Researcher: Which surface does this nanobody cover on its target, an SRPBCC family protein from Streptomycetaceae?

The target sequence, possibly one domain of the protein, is: MTSSRHTLTRSVVLPAAPADVWSAIGDFHGLGDWHPYVPPSTTDAEDDGIRVFTVEGKVVAREKLLAPVLGVEDHAAYTYTVLDPMLPIADYVATLAVRPHAEGSEVVWSARYESTEEAAAQVEAVFGDGTYGTGLAALQAKFG

The starting nanobody is: EVQLVESGGGLVQAGGSLRLSCVASGIGANIDYMAWYRQPPGNERDWVATILFRIKGYADSVKGRFTVSRDNAKNTLYLQMNSLEPEDTATYYCWDYMNKIWGQGTLVTVSS

Folding the sequences together gives this model.
């Protein structure tokens, strides 16, 4: 099985100003506050750039905030990585961004990672549709 | 030690339906982070569906026909398989992402 580089992107246009949208989604530690299927997170005790997701007392995911993207014409964004991913992937780096759009704002949730083609299909279904798609649909319901 | 036991496989005619079960047991067992895979005769094991807490994902070949679900009270993962086709013939396995273990498998045979 050959591993290669892949990308993932989902986006939505919202009829709200970028600042209003970012106020709702821009807190790295607040993903569970707006995403309907993500459990609440806590901040790691030793690294305040890590969000820790817990279900029934078990840690199920850890994600680390990376340096902000500089020099990009995005209105606002944060970039993070997934520590110890459950899917068979490597070097998963994701960005949640808001930028101006003629009709309000565009939210873009994207990632790059390394995997086999089979694992990439899992990423598209689970992270793409299941996580990014459902989260962006919730924002559309909230702002639309 | 966590153990996974699949059941519900059998012989079914094309167009039919079948529901598979995967019961998790042992210390540390839970079903929040699970997947279904299948191994057709003479082939490699293929991904079918994943459930990560409330997030679900499906392989293109089964999307719209199969549904993954769970019953936390029974510590049981389900795969509802509708509109079955001969190409769905395989041994079906559950996979526990947290404990990194496989079940023993349950055979599904779809006849034309």

Modeller: It covers a helical stretch around Q122, V126 and D129, strand residues including V55 and V60, and loops carrying Y37, E56 and M86. Numbering runs sequentially along each chain, without an antibody scheme. All structures and outcomes here are computed, and none has been checked by experiment. Each round compares one binder replacement with the reference, the best design so far.

Researcher: What does I55F in CDR2 do?

Modeller: It is predicted to destabilize the complex greatly. Binder I55 lies against the target's V126, G130 and T131, whereas phenylalanine leaves no reliable binding pose. The ring is probably too bulky so close to the helix.

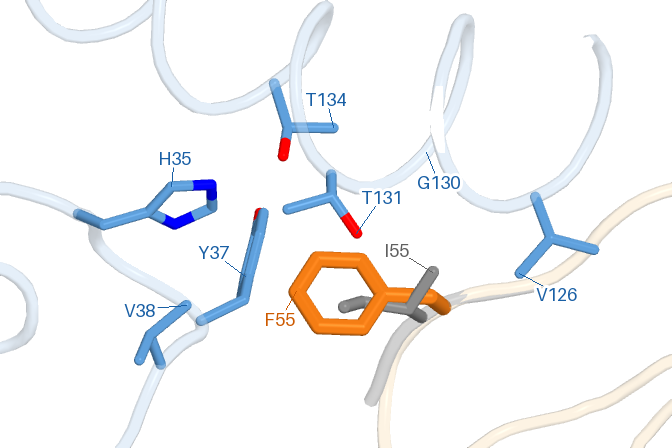
I55F with target residues including V126, G130 and T131, showing the old side chain in gray, the new in orange and the target in blue. The close-ups each come from a single predicted structure, whose polar contacts are dashed; the text goes by what most predictions agree on, which may be fewer bonds.

Researcher: And R54K, next door?

Modeller: Predicted binding is essentially unchanged. Lysine keeps arginine's contact with target Y37 but lacks its hydrogen bond to the backbone of target P36, so that bond seems dispensable. The reference keeps arginine.

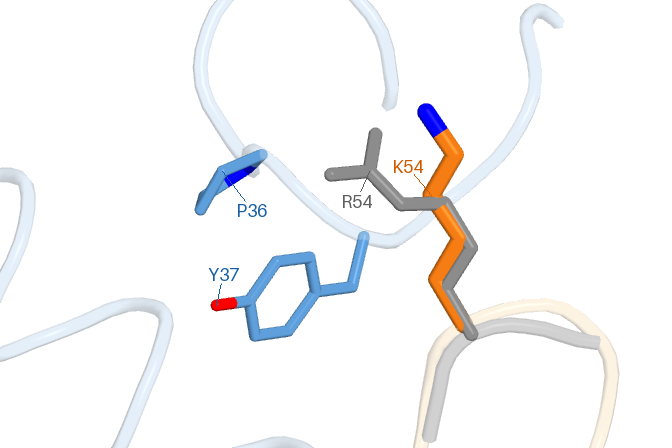
R54K beside target P36 and Y37.

Researcher: What about R54W?

Modeller: That is a large predicted loss. Tryptophan also lacks the P36 bond, but touches the target's Y37, V38, P39, F53 and V60. Although new contacts form elsewhere too, the binder's own F53 loses target P39, and its I55 loses target T131. The big ring may push CDR2 out of position, which slender lysine would not.

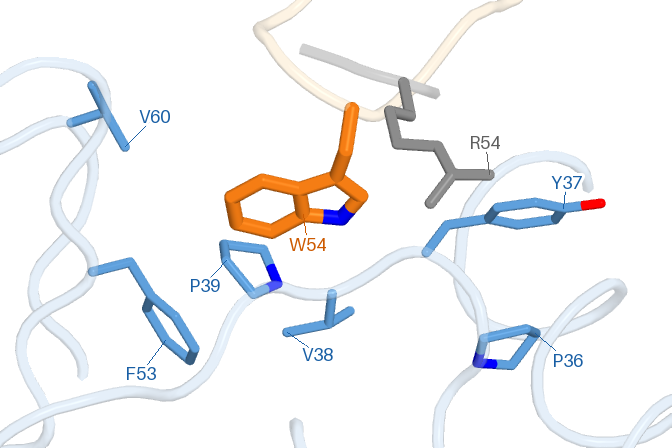
R54W with target P36, Y37, V38, P39, F53 and V60.

Researcher: How does Y33F in CDR1 fare?

Modeller: It is predicted to bind better and becomes the reference. Phenylalanine retains tyrosine's contacts with target V60 and M86 and adds V55. All three are nonpolar, so removing the hydroxyl plausibly spares a polar group an unfavorable environment.

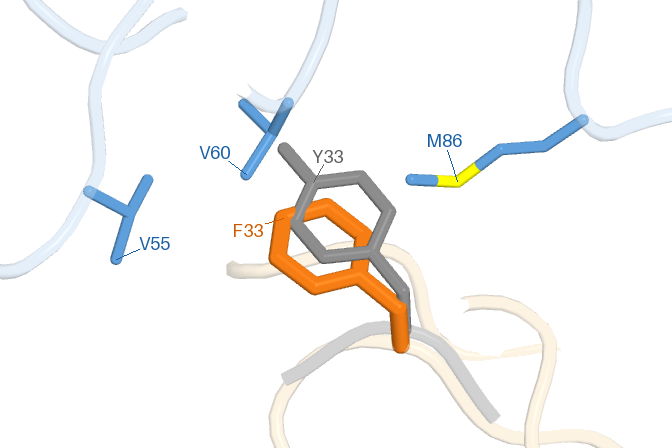
Y33F with target V55, V60 and M86.

Researcher: What happens with G28D, also in CDR1?

Modeller: There is no appreciable predicted change, so glycine stays. In this reference it only grazes target K58, while aspartate makes both a backbone hydrogen bond and a salt bridge with it. The cost of taking the charges out of water may cancel their attraction.

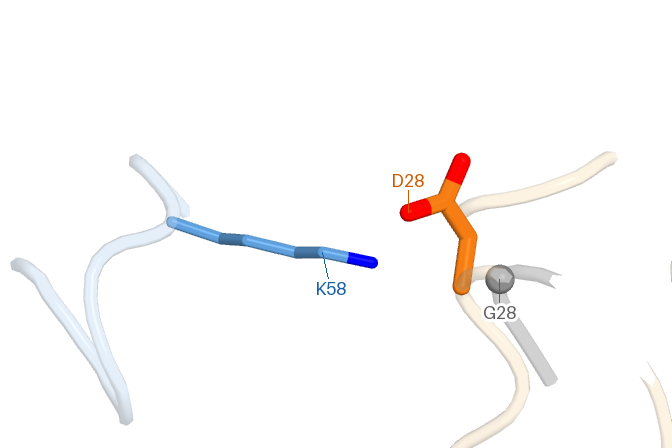
G28D beside target K58.

Researcher: And G57T in CDR2?

Modeller: The modelled interaction gets far weaker. Glycine makes only glancing contact with target A125 and V126, and with threonine no dependable pose emerges. There may be no room for its branched side chain, or the backbone may need glycine's freedom.

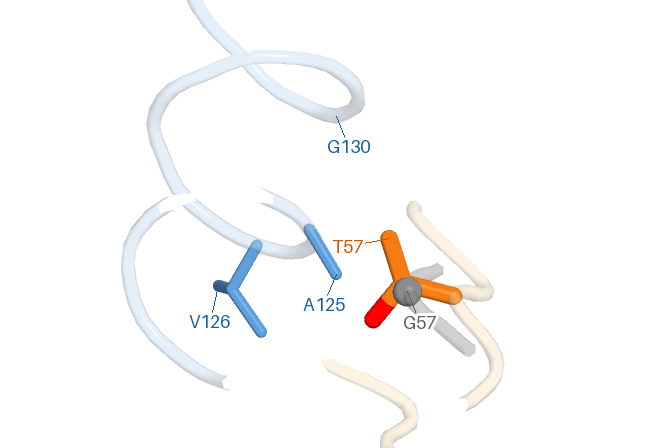
G57T with target A125, V126 and G130.

Researcher: What does L52G do in that loop?

Modeller: It is predicted to impair binding severely. Leucine rests on target V126, while glycine holds no stable contact. Binder F33 also loses target V55 and V60, and framework W47 leaves V126 for E118 and A121 on the target helix. Leucine therefore seems to support the packing of several neighbors.

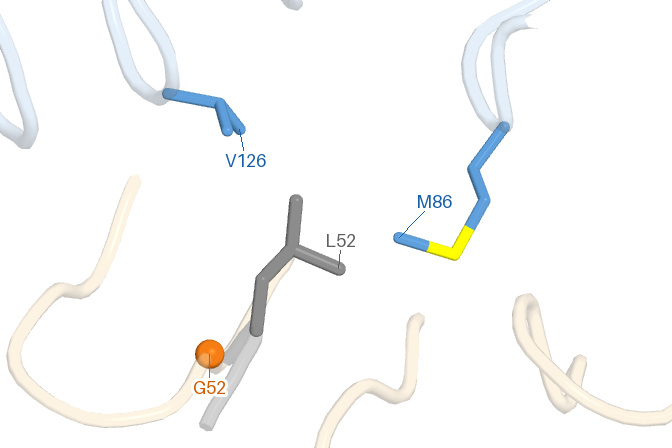
L52G with target M86 and V126.

Researcher: How about M98G in CDR3?

Modeller: This one is predicted to bind worse. Methionine covers target V60 and M86, and glycine has no side chain to reach them. Losing that nonpolar contact is the likely cause.

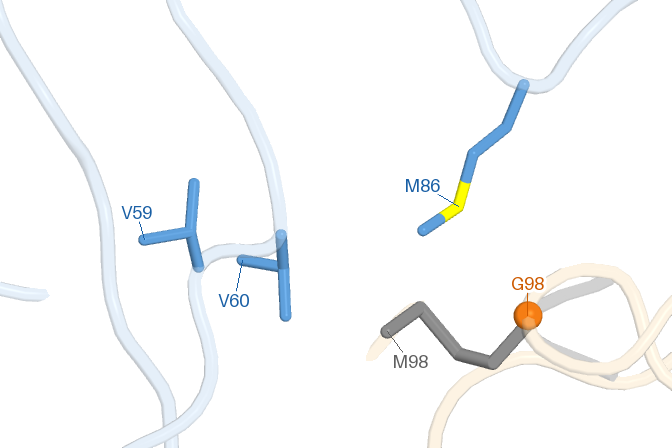
M98G with target V59, V60 and M86.

Researcher: Back in CDR1, what comes of F33W?

Modeller: It is predicted to destabilize the complex. Tryptophan touches the same target residues, V55, V60 and M86, but binder W47 loses target V126, and a new hydrogen bond from binder Y97 to target Q122 does not compensate. The larger ring may shift how the nanobody sits.

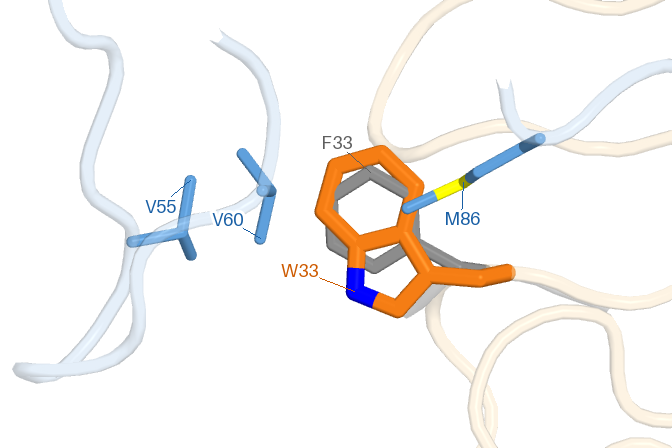
F33W with target V55, V60 and M86.

Researcher: And Y97W in CDR3?

Modeller: Predicted binding stays about level. Tryptophan keeps tyrosine's contacts with target M86 and L87 and extends to P88 and Q122. Either ring seems to cover the surface that matters, and the reference retains tyrosine.

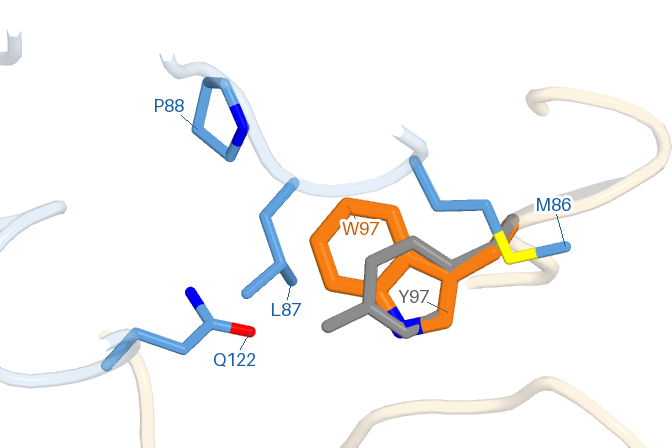
Y97W with target M86, L87, P88 and Q122.

Researcher: What is the effect of G57P?

Modeller: A large predicted loss results. Glycine's light touch on target A125 and V126 gives way to a complex with no trustworthy pose, as with threonine. Both replacements add bulk and restrict the backbone, so either effect could be responsible.

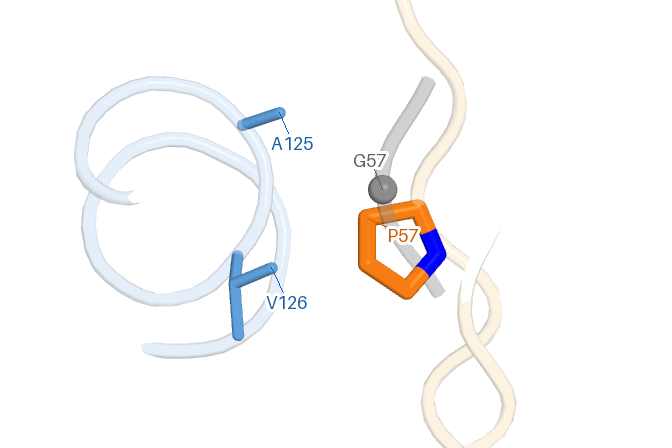
G57P with target A125 and V126.

Researcher: And R54P?

Modeller: It is predicted to bind much worse. Proline still touches target Y37 and lacks the P36 bond, just like the tolerated lysine. Here, though, binder F53 loses target P39, W47 slides off target V126, and framework K63 loses its salt bridge to target D129. Proline probably distorts CDR2 enough to move the wider interface.

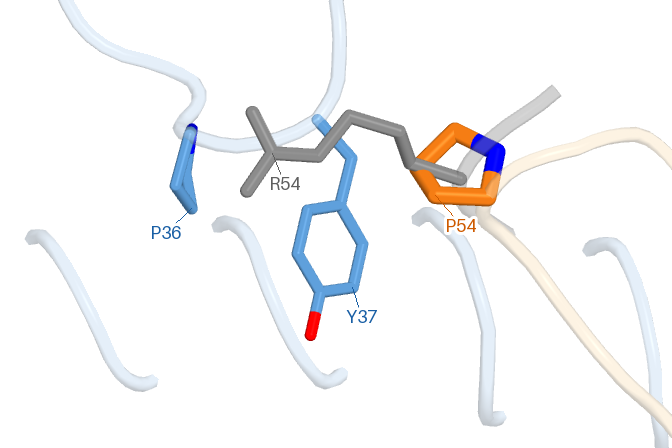
R54P beside target P36 and Y37.

Researcher: What about K56P, further along CDR2?

Modeller: The modelled interaction weakens. Lysine and proline both just brush target A125 and G130, but the neighboring binder I55 loses target V126 and picks up target Y37. The effect looks indirect, with a constrained backbone redirecting that side chain.

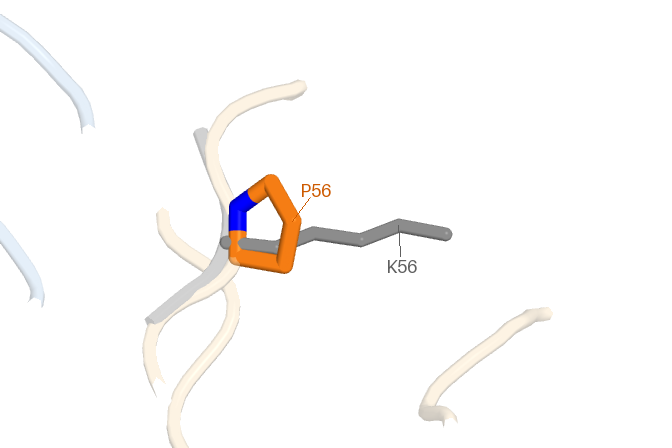
K56P, with no target residue near enough to be drawn.

Researcher: How does D32Y in CDR1 turn out?

Modeller: It is predicted to stabilize the complex, and joins F33 in the new reference. Aspartate places a negative charge near the target's negative E56. Tyrosine is neutral, lies against target V55 and E56, and hydrogen bonds to E56. Relief of repulsion and the new contacts may both contribute, and this round cannot separate them.

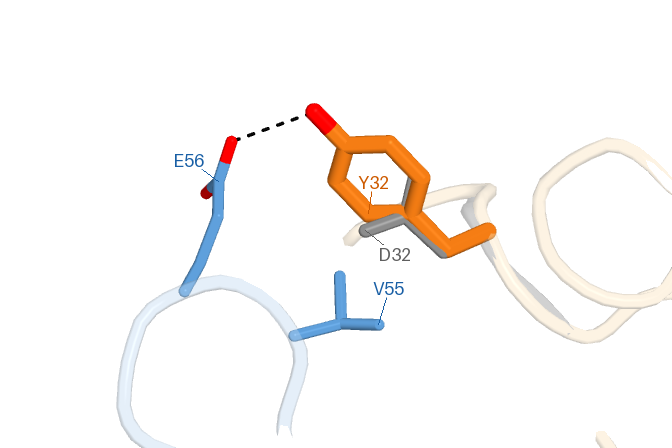
D32Y with target V55 and E56.

Researcher: What does Y97Q do?

Modeller: It is predicted to impair binding. Glutamine still touches target M86 and adds a hydrogen bond to its backbone, but gives up target L87, while binder W47 loses target V126. Since tryptophan is tolerated here, a broad ring appears more useful than that polar bond.

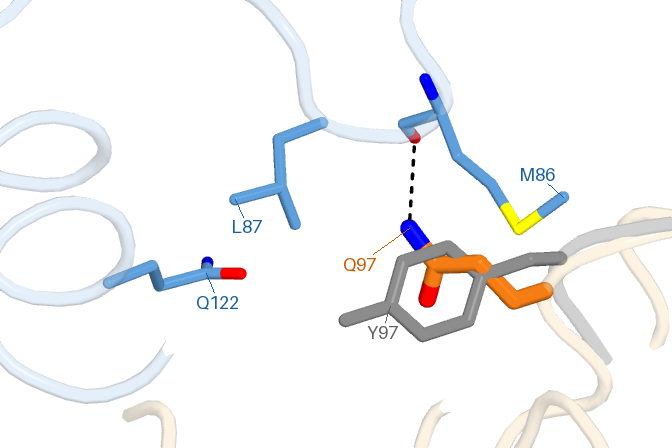
Y97Q with target M86, L87 and Q122.

Researcher: And F33M?

Modeller: It brings a predicted gain and becomes the reference. Methionine keeps target V60 and M86 but drops V55, which binder Y32 and F53 still cover, and binder G28 regains the backbone hydrogen bond to target K58 seen in the starting design. A flexible nonpolar chain may settle here more easily than a ring, though the contacts alone do not establish why.

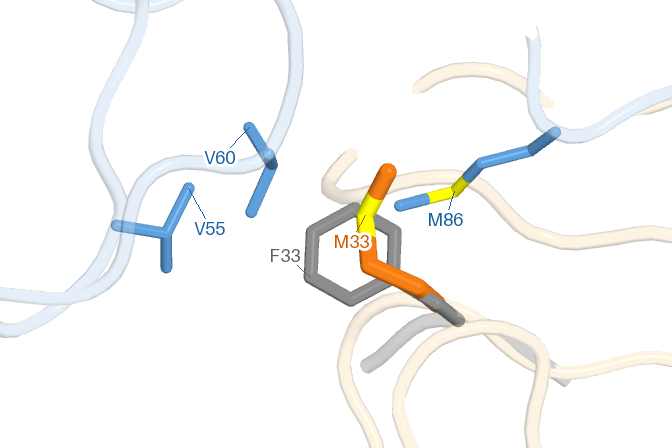
F33M with target V55, V60 and M86.

Researcher: Which design is best overall?

Modeller: The one carrying D32Y and Y33M, the latter reached through phenylalanine. It is predicted to bind far better than the start, with a confidently modelled interface.

Its sequence is: EVQLVESGGGLVQAGGSLRLSCVASGIGANIYMMAWYRQPPGNERDWVATILFRIKGYADSVKGRFTVSRDNAKNTLYLQMNSLEPEDTATYYCWDYMNKIWGQGTLVTVSS

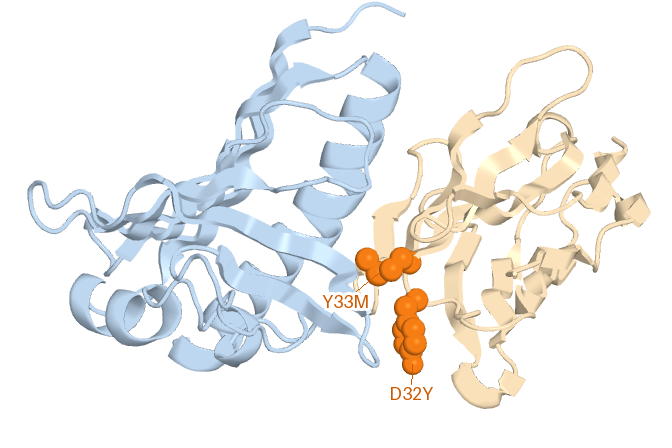
The whole final complex, with the target pale blue, the binder pale orange and side chains that differ from the start as orange spheres.

Researcher: So what does this target want from a binder?

Modeller: The predictions favor nonpolar coverage of two patches. Over target V60, M86 and L87, they favor methionine at binder positions 33 and 98 and an aromatic ring at 97. Around target V126, they favor the binder's L52 and I55, with glycine at 57. Binder W47 and T50 also meet V126, F53 meets target P39 and V55, and K63 pairs with target D129, though no round replaces those four.

Beside target E56, they favor tyrosine over a like charge at binder position 32, and against target Y37, a long, flexible arginine or lysine at 54. They disfavor bulky rings at binder positions 54 and 55, tryptophan at 33, proline at 54, 56 or 57, threonine at 57, glutamine at 97, and cutting 52 or 98 back to glycine. An added salt bridge or a longer set of contacts does not by itself bring a predicted gain.